Mutating a minibinder against a Sphingomonas tail tube protein

The target is the tail tube GTA-gp10-like protein from Sphingomonas.

Target sequence: MTKGAEKPGANARGEHRLPLGRKSYILRPSFAAIEAAEEKTGQSLIRLMQLAHSGEMTLRQIGIVAGEMIRAGATDELTASVDDERIGQLAFEAGLPTVMGRLAVALTDAASGGRTAAGEPKAVASDSATAS

Starting binder sequence: MSKEEKKKIREKAEFAGKKFSEISKDDEEARKKFERFLELVDKKVVKKKEVDKEEAFDLVKALITYAIDHVPDEDDLSILIRSLGSLFNFLLQ

Co-folded model of the target and the binder:
């Protein structure tokens, strides 16, 4: 069978994007992406979220966190294999405060129970308003 | 919380308020969300009590997303996002 549920709002507003250079990457905060980011940075999801909000992430942290979510959201082979260091370099060139703001939104979404383990937005229509 | 820390929080709230009011003047729903976010900040400053963190999470996501969608100037956007983020981190304390 073809792909499962299609929800216009989820596709249009549920995706987090990170423009870097001439590309706009999908940031998918899946369980696997977050777990990998935690392991590689040695920081919990909550701590990474707070660092992003305060603008205090290091370049290494930015590259790792963005890299994992970009690979999780990838729809092509080149994106699925991007290097953390290259992402960090592109983020540096794009403007770190804005990049960290976009990361902050994606990380906050993951931390607040707004995402499934696969990293997809939870349904918001007539279902429960939040998951704690 | 020291007088200096309270002053910094209020300055960030005032700045964010001015910028957000400019971009949301024709969007009552966005304005109400921002006003509620500031109520949480004031409640924490004045009452020194925990706020509903789930509500704070929902509001900050909506407000940062709104700012990204509606502030074209990158410098203005960066400052607004940091202001909202600092207020959010304060709410989590």
């Amino acid at each position: 069978m073809t792909k499962g549920a299609e929800k216009p709002g989820a596709n249009a507003r549920g995706e987090h994007r990170l423009p870097l250079g001439r590309k706009s990457y999908i940031l998918r905060p899946s369980f696997a992406a977050i777990e990998a980011a935690e392991e590689k940075t040695g920081q919990s999801l909550i701590r990474l979220m707070q660092l992003a909000h305060s603008g205090e992430m290091t370049l290494r942290q930015i590259g790792i966190v963005a890299g994992e979510m970009i690979r999780a959201g990838a729809t092509d082979e080149l994106t699925a294999s991007v290097d953390d260091e290259r992402i960090g370099q592109l983020a540096f060139e794009a403007g770190l405060p804005t990049v960290m703001g976009r990361l902050a939104v994606a990380l906050t979404d993951a931390a607040s129970g707004g995402r499934t383990a696969a990293g997809e937005p939870k349904a918001v229509a007539s279902d429960s308003a939040t998951a704690s | 919380m020291s007088k200096e820390e309270k002053k910094k929080i209020r300055e960030k709230a005032e700045f964010a308020g001015k910028k957000f009011s400019e971009i949301s003047k024709d969007d009552e729903e966005a304005r109400k969300k921002f006003e509620r976010f500031l109520e949480l900040v004031d409640k924490k400053v004045v009452k020194k009590k925990e706020v509903d963190k789930e509500e704070a999470f929902d509001l900050v996501k909506a407000l940062i997303t709104y700012a990204i969608d509606h502030v074209p100037d990158e410098d203005d956007l960066s400052i607004l996002i940091r202001s909202l983020g600092s207020l959010f981190n304060f709410l989590l304390q």

Every structure and binding outcome here is computed, not measured.

Trial 1 mutates the binder's Phe57 to Tyr, Ile68 to Pro, Ser78 to Tyr and Phe88 to Trp. This variant is predicted to bind far worse than the starting design, which remains the baseline. Originally, Phe57 lies against target Met49, Thr108 and Ser112, Ile68 against Arg102, and Phe88 against Met49 and His53, while Ser78 grazes Pro97 and Thr98. The variant cannot be placed reliably. Proline may disrupt helix 3, or the larger rings may crowd the interface.

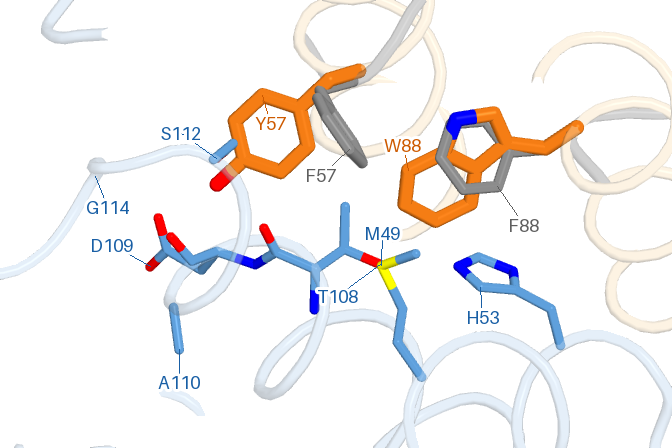
Phe57 to Tyr and Phe88 to Trp, overlaid on the earlier pose near target Met49, His53, Thr108 and Ser112, with old side chains gray, new ones orange and target residues blue. These views use one predicted model apiece and draw its polar contacts as dashes; the description keeps to bonds found in a majority of the models.

Trial 2 changes Asp58 to Ser and Ile68 to Val. Predicted binding declines, and the baseline stays. Position 58 has no stable contact either way, and valine, though a carbon smaller, still meets target Arg102. The contacts do not explain the decline.

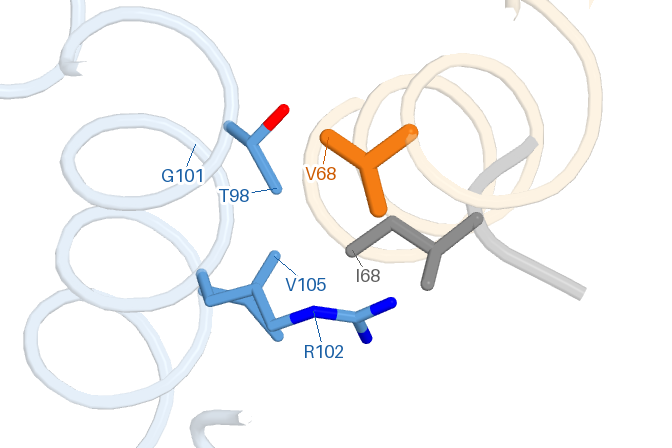
Ile68 to Val near target Gly101, Arg102 and Val105.

Trial 3 changes Asn89 to Leu on helix 4. Modelled binding improves, making this the baseline. Asparagine touches target Gln50 and hydrogen-bonds to its backbone. Leucine gives up that bond but rests against Gln50, His53 and Ser54. Broader nonpolar contact appears to be worth more here, even against polar residues.

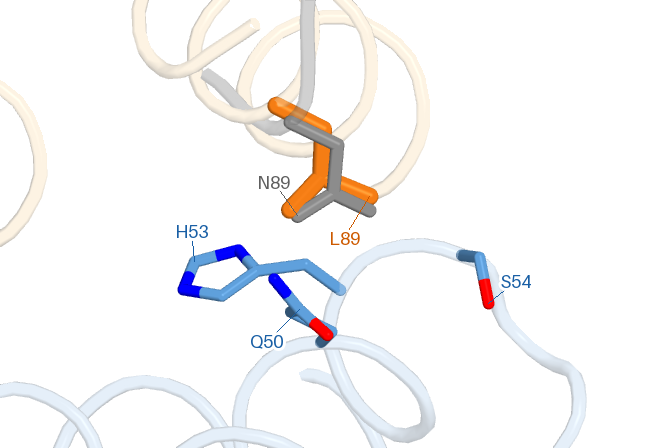
Asn89 to Leu beside target Gln50, His53 and Ser54.

Trial 4 changes Ile68 to Trp. This makes the binder far less sticky in the prediction, and the mutation is dropped. Isoleucine sits against target Arg102, whereas the tryptophan variant finds no dependable binding position. The site probably lacks room for a bulky double ring.

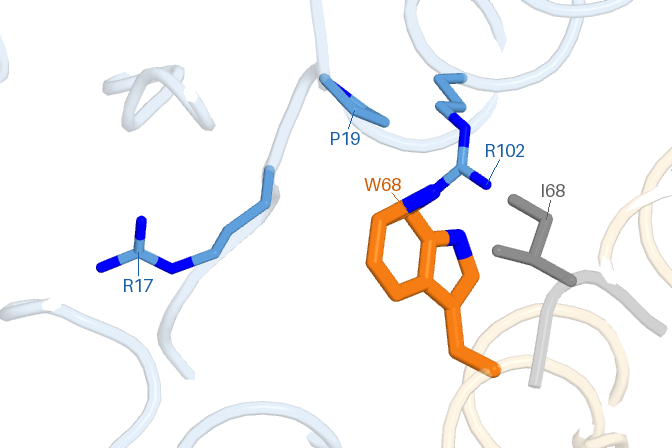
Ile68 to Trp with target Arg17, Pro19 and Arg102.

Trial 5 changes Lys61 to Ile and Glu74 to Gln. The binder is expected to stick far more tightly, and both mutations enter the baseline. Lys61 forms a salt bridge with target Asp109 and a hydrogen bond to Ser112. Isoleucine loses these, stays against Thr108 and Asp109, and adds Ala12 and Arg13. Glu74 only brushes target Thr98, whereas glutamine, whose amide can donate hydrogen bonds, bonds to that residue's side chain and backbone and touches Pro97.

Elsewhere, binder Asp58 gains a salt bridge with target Arg13, and binder Leu77 settles against Thr98. Both helices seem better seated, though neither mutation can be credited alone.

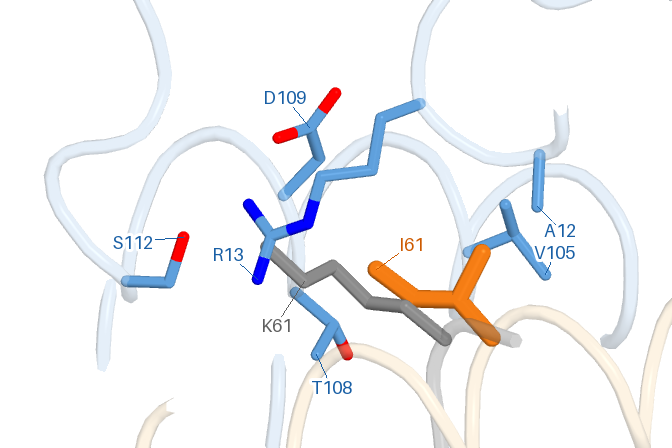
Lys61 to Ile among target Ala12, Arg13, Thr108, Asp109 and Ser112.

Trial 6 changes Tyr66 to Phe and Leu92 to Ile. The variant is predicted to bind about as well, so the baseline stands. Position 66 makes no lasting contact, and either residue at 92 only skims target Met49. These conservative swaps leave the interface much as it is.

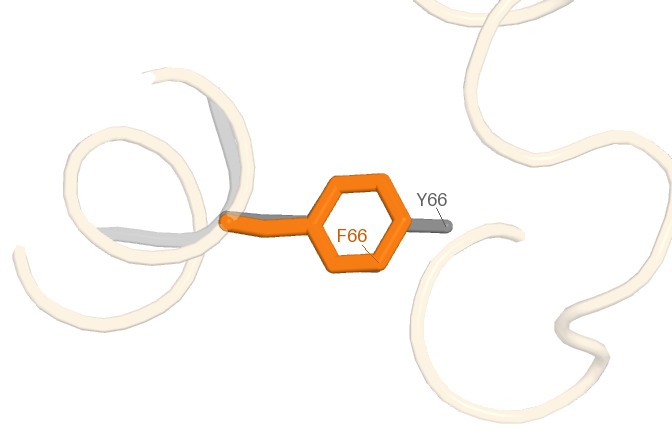
Tyr66 to Phe, with no target residue close enough to draw.

Trial 7 changes Ala62 to Arg, Ile68 to Thr, Arg82 to Lys and Leu89 to Ile. Computed binding declines, and none is kept. Arg62 makes firmer contact with target Ala12, and Thr68 keeps Gly101 while hydrogen-bonding to Arg102. However, Lys82 retains target Ser54 but loses Gly55, and Ile89 merely grazes Met49 and Gln50, where leucine rests on Gln50 and His53. The losses on helix 4 may outweigh the gains.

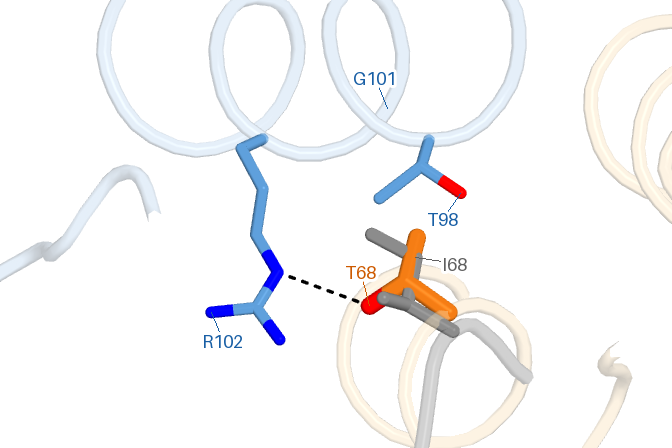
Ile68 to Thr near target Thr98, Gly101 and Arg102.

Trial 8 changes Arg82 to Ile. Predicted binding deteriorates, so arginine stays. Its long side chain lies along target Ser54 and Gly55, while the shorter isoleucine only brushes these and His53. Reach seems to help in this baseline.

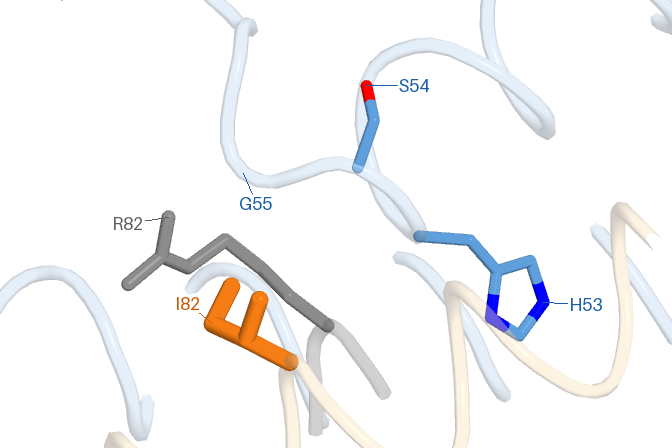
Arg82 to Ile beside target His53, Ser54 and Gly55.

Trial 9 changes Asp58 to Glu, Val60 to Asn, Ile81 to Leu and Leu92 to Met. The modelled binder is no more or less sticky, and the baseline is unchanged. Position 58 loses its salt bridge with target Arg13, and binder Ile61 loses touch with that residue too. Asn60 loosens from target His53, Leu81 loosens from Gly101, and Met92 leaves Met49. Binder Glu54 takes over the bridge to Arg13, which may partly compensate.

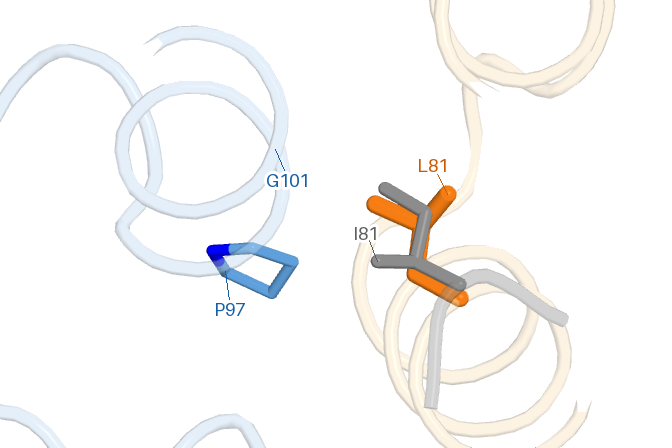
Ile81 to Leu near target Pro97 and Gly101.

Trial 10 changes Phe57 to Tyr alone. The binder is expected to stick just as before, and the mutation is not adopted. Both rings lie against target Thr108 and Ser112. Tyrosine also reaches Ala111, but its hydroxyl gains no hydrogen bond, so the ring probably does the work.

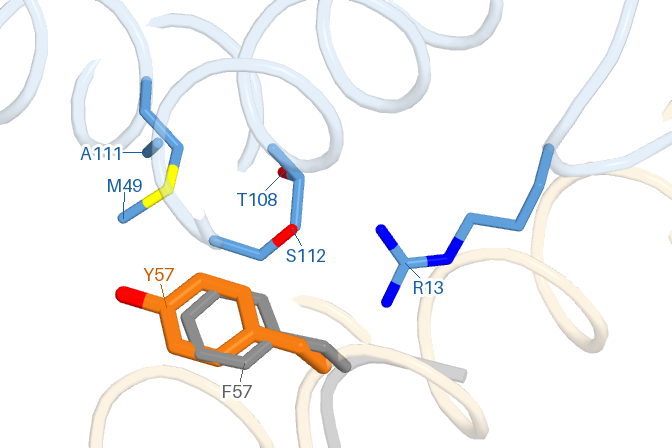
Phe57 to Tyr near target Thr108, Ala111 and Ser112.

Trial 11 changes Glu50 to Pro, Phe57 to Tyr, Ile64 to Thr and Ser78 to Gly. The variant is predicted to bind better and becomes the baseline. Pro50 sits in a loop with no regular target contact. Tyr57 keeps target Thr108 and Ser112, Thr64 keeps Gly101 and Val105, and Gly78 touches Pro97 more lightly than serine does.

These contacts offer no clear explanation. Proline may stiffen the loop, or smaller side chains may let the helices settle closer. Tyr57 is neutral alone, so the gain probably involves the other mutations.

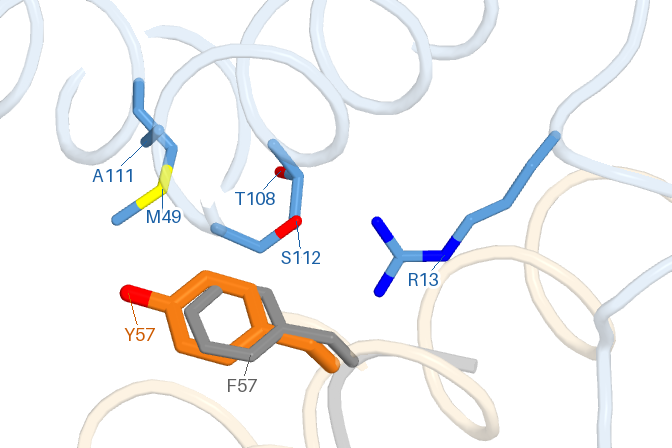
Phe57 to Tyr with target Arg13, Met49, Thr108, Ala111 and Ser112.

Trial 12 changes Asp52 to Pro. Predicted binding holds steady, and the baseline stays. Neither residue at this loop position engages the target, and any added rigidity brings no evident benefit.

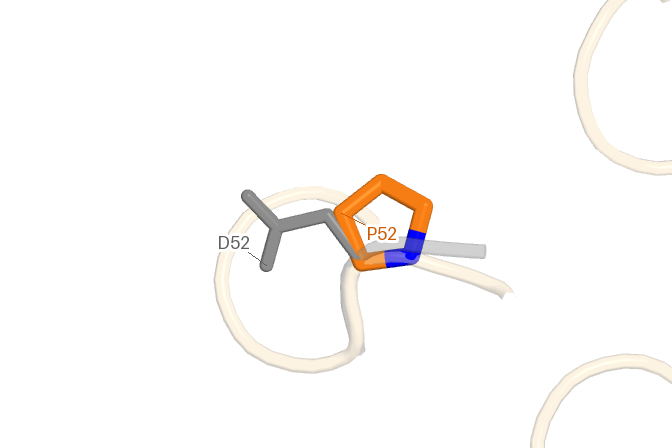
Asp52 to Pro, with no target residue within drawing range.

Trial 13 combines Lys48 to Gly with Asp52 to Pro. Computed binding remains comparable, and neither is carried forward. Both positions lack stable target contacts before and after, so the loop seems to tolerate flexible and rigid residues alike.

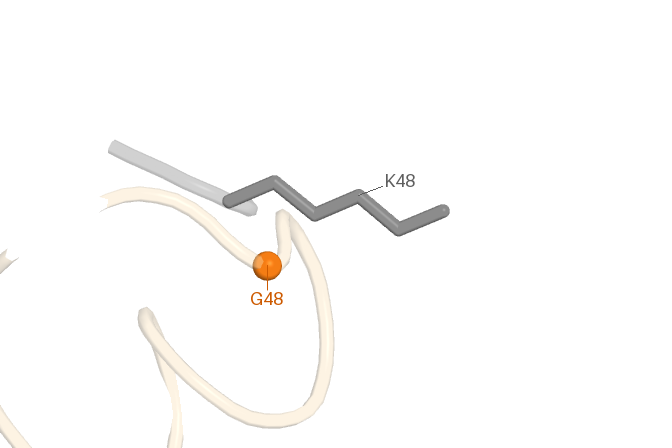
Lys48 to Gly, with no target residue near enough to show.

Trial 14 changes Arg82 to Ile in the current baseline. The modelled binder is about equally sticky, and arginine is retained. Isoleucine loses target Ser54 but now rests against Gly55, which it only brushes in trial 8. That may be why the same mutation costs less here: its effect can depend on the surrounding sequence.

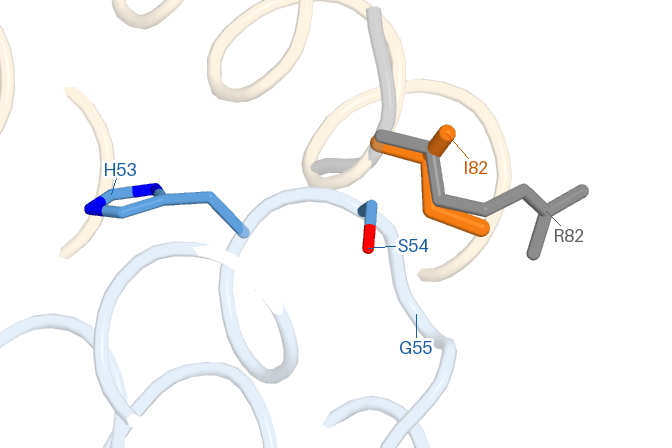
Arg82 to Ile near target His53, Ser54 and Gly55.

Trial 15 changes Lys33 to Thr on helix 2. The binder is expected to stick as before, so the baseline stands. A glancing contact with target Gly9 gives way to one with Pro8, and both are probably too faint to matter.

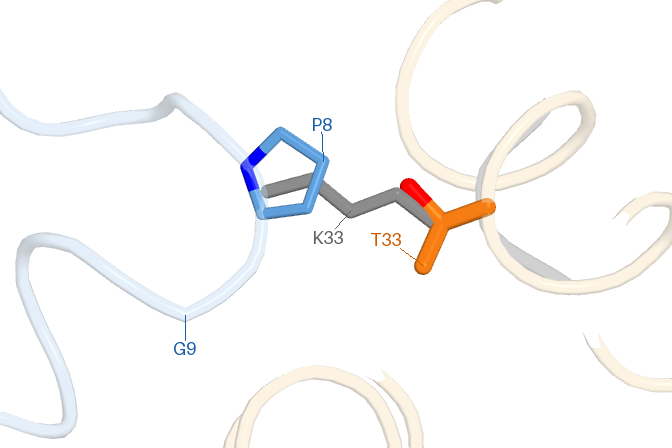
Lys33 to Thr near target Pro8 and Gly9.

Trial 16 changes Lys6 to Arg and Glu54 to Ala. The variant is predicted to bind about as well and is not kept. Position 6, on helix 1, never holds a target contact. Alanine removes only a faint touch on target Arg13, whose salt bridge partner in this baseline is binder Asp58.

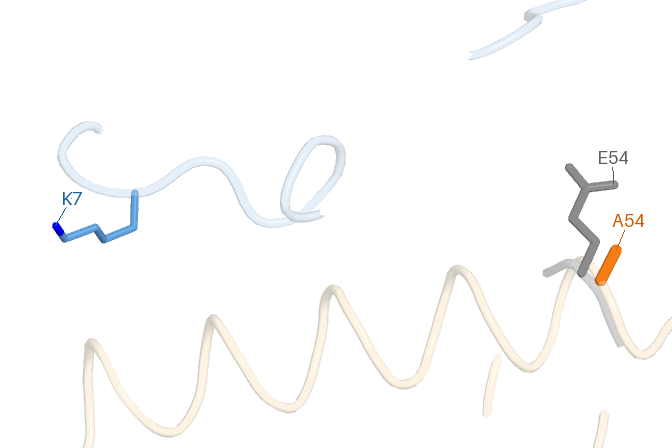
Glu54 to Ala with target Lys7.

Trial 17 changes Glu55 to Ile and Ile68 to Val. Modelled binding holds steady, leaving the baseline in place. Position 55 has no consistent contact, and valine meets target Gly101 and Arg102 just as isoleucine does. Valine is therefore tolerable here, and the decline in trial 2 may reflect Ser58 or the earlier background.

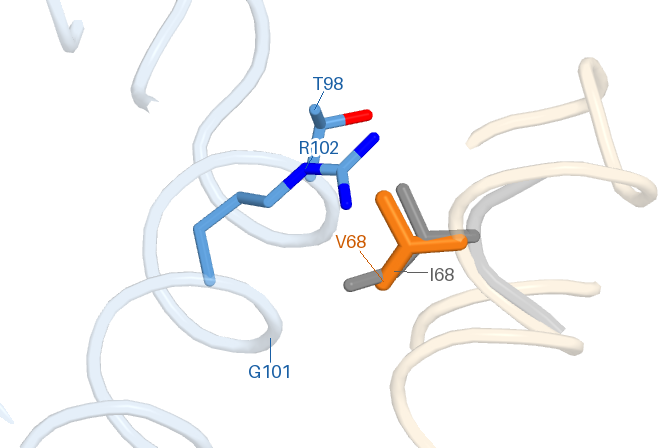
Ile68 to Val beside target Thr98, Gly101 and Arg102.

The best design overall comes from trial 11. It carries Pro50, Tyr57, Ile61, Thr64, Gln74, Gly78 and Leu89, has a confidently modelled interface, and is predicted to bind far better than the starting design.

Final binder sequence: MSKEEKKKIREKAEFAGKKFSEISKDDEEARKKFERFLELVDKKVVKKKPVDKEEAYDLVIALTTYAIDHVPDQDDLGILIRSLGSLFLFLLQ

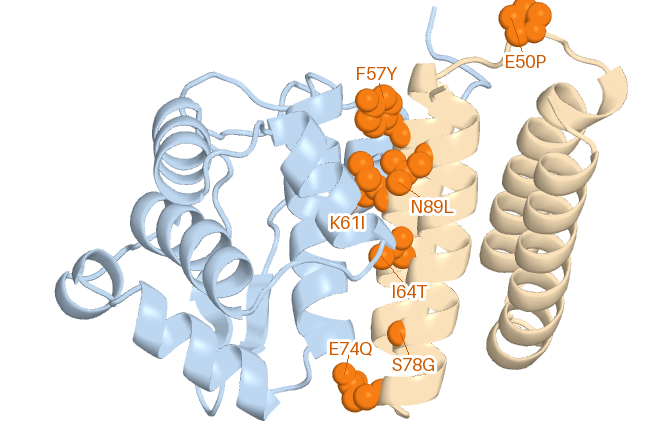
The final complex, with the target pale blue, the binder pale orange and side chains that differ from the start as orange spheres.

For this target, the predictions favor close-fitting side chains along binder helices 3 and 4. On helix 3, that means an aromatic ring at 57 against target Thr108 and Ser112, isoleucine at 61 between Ala12, Arg13, Thr108 and Asp109, and compact branched residues at 60 by His53, at 64 by Gly101 and Val105, and at 68 by Gly101 and Arg102. Binder Asp58 and Asp69 pair with target Arg13 and Arg102.

On helix 4, the favored design has Gln74 hydrogen-bonding to target Thr98, with Leu77 on Pro97 and Thr98 and Ile81 on Gly101. Arg82 reaches target Ser54 and Gly55, Phe88 covers Met49, His53 and Thr108, and Leu89 rests on Gln50 and His53.

The predictions argue against tryptophan at 68 and, less directly, against proline there or isoleucine at 89. Shortening Arg82 brings no computed gain, nor do most mutations away from the interface. They also discourage preserving a polar bond for its own sake, since the improved designs trade such bonds at 61 and 89 for nonpolar contact.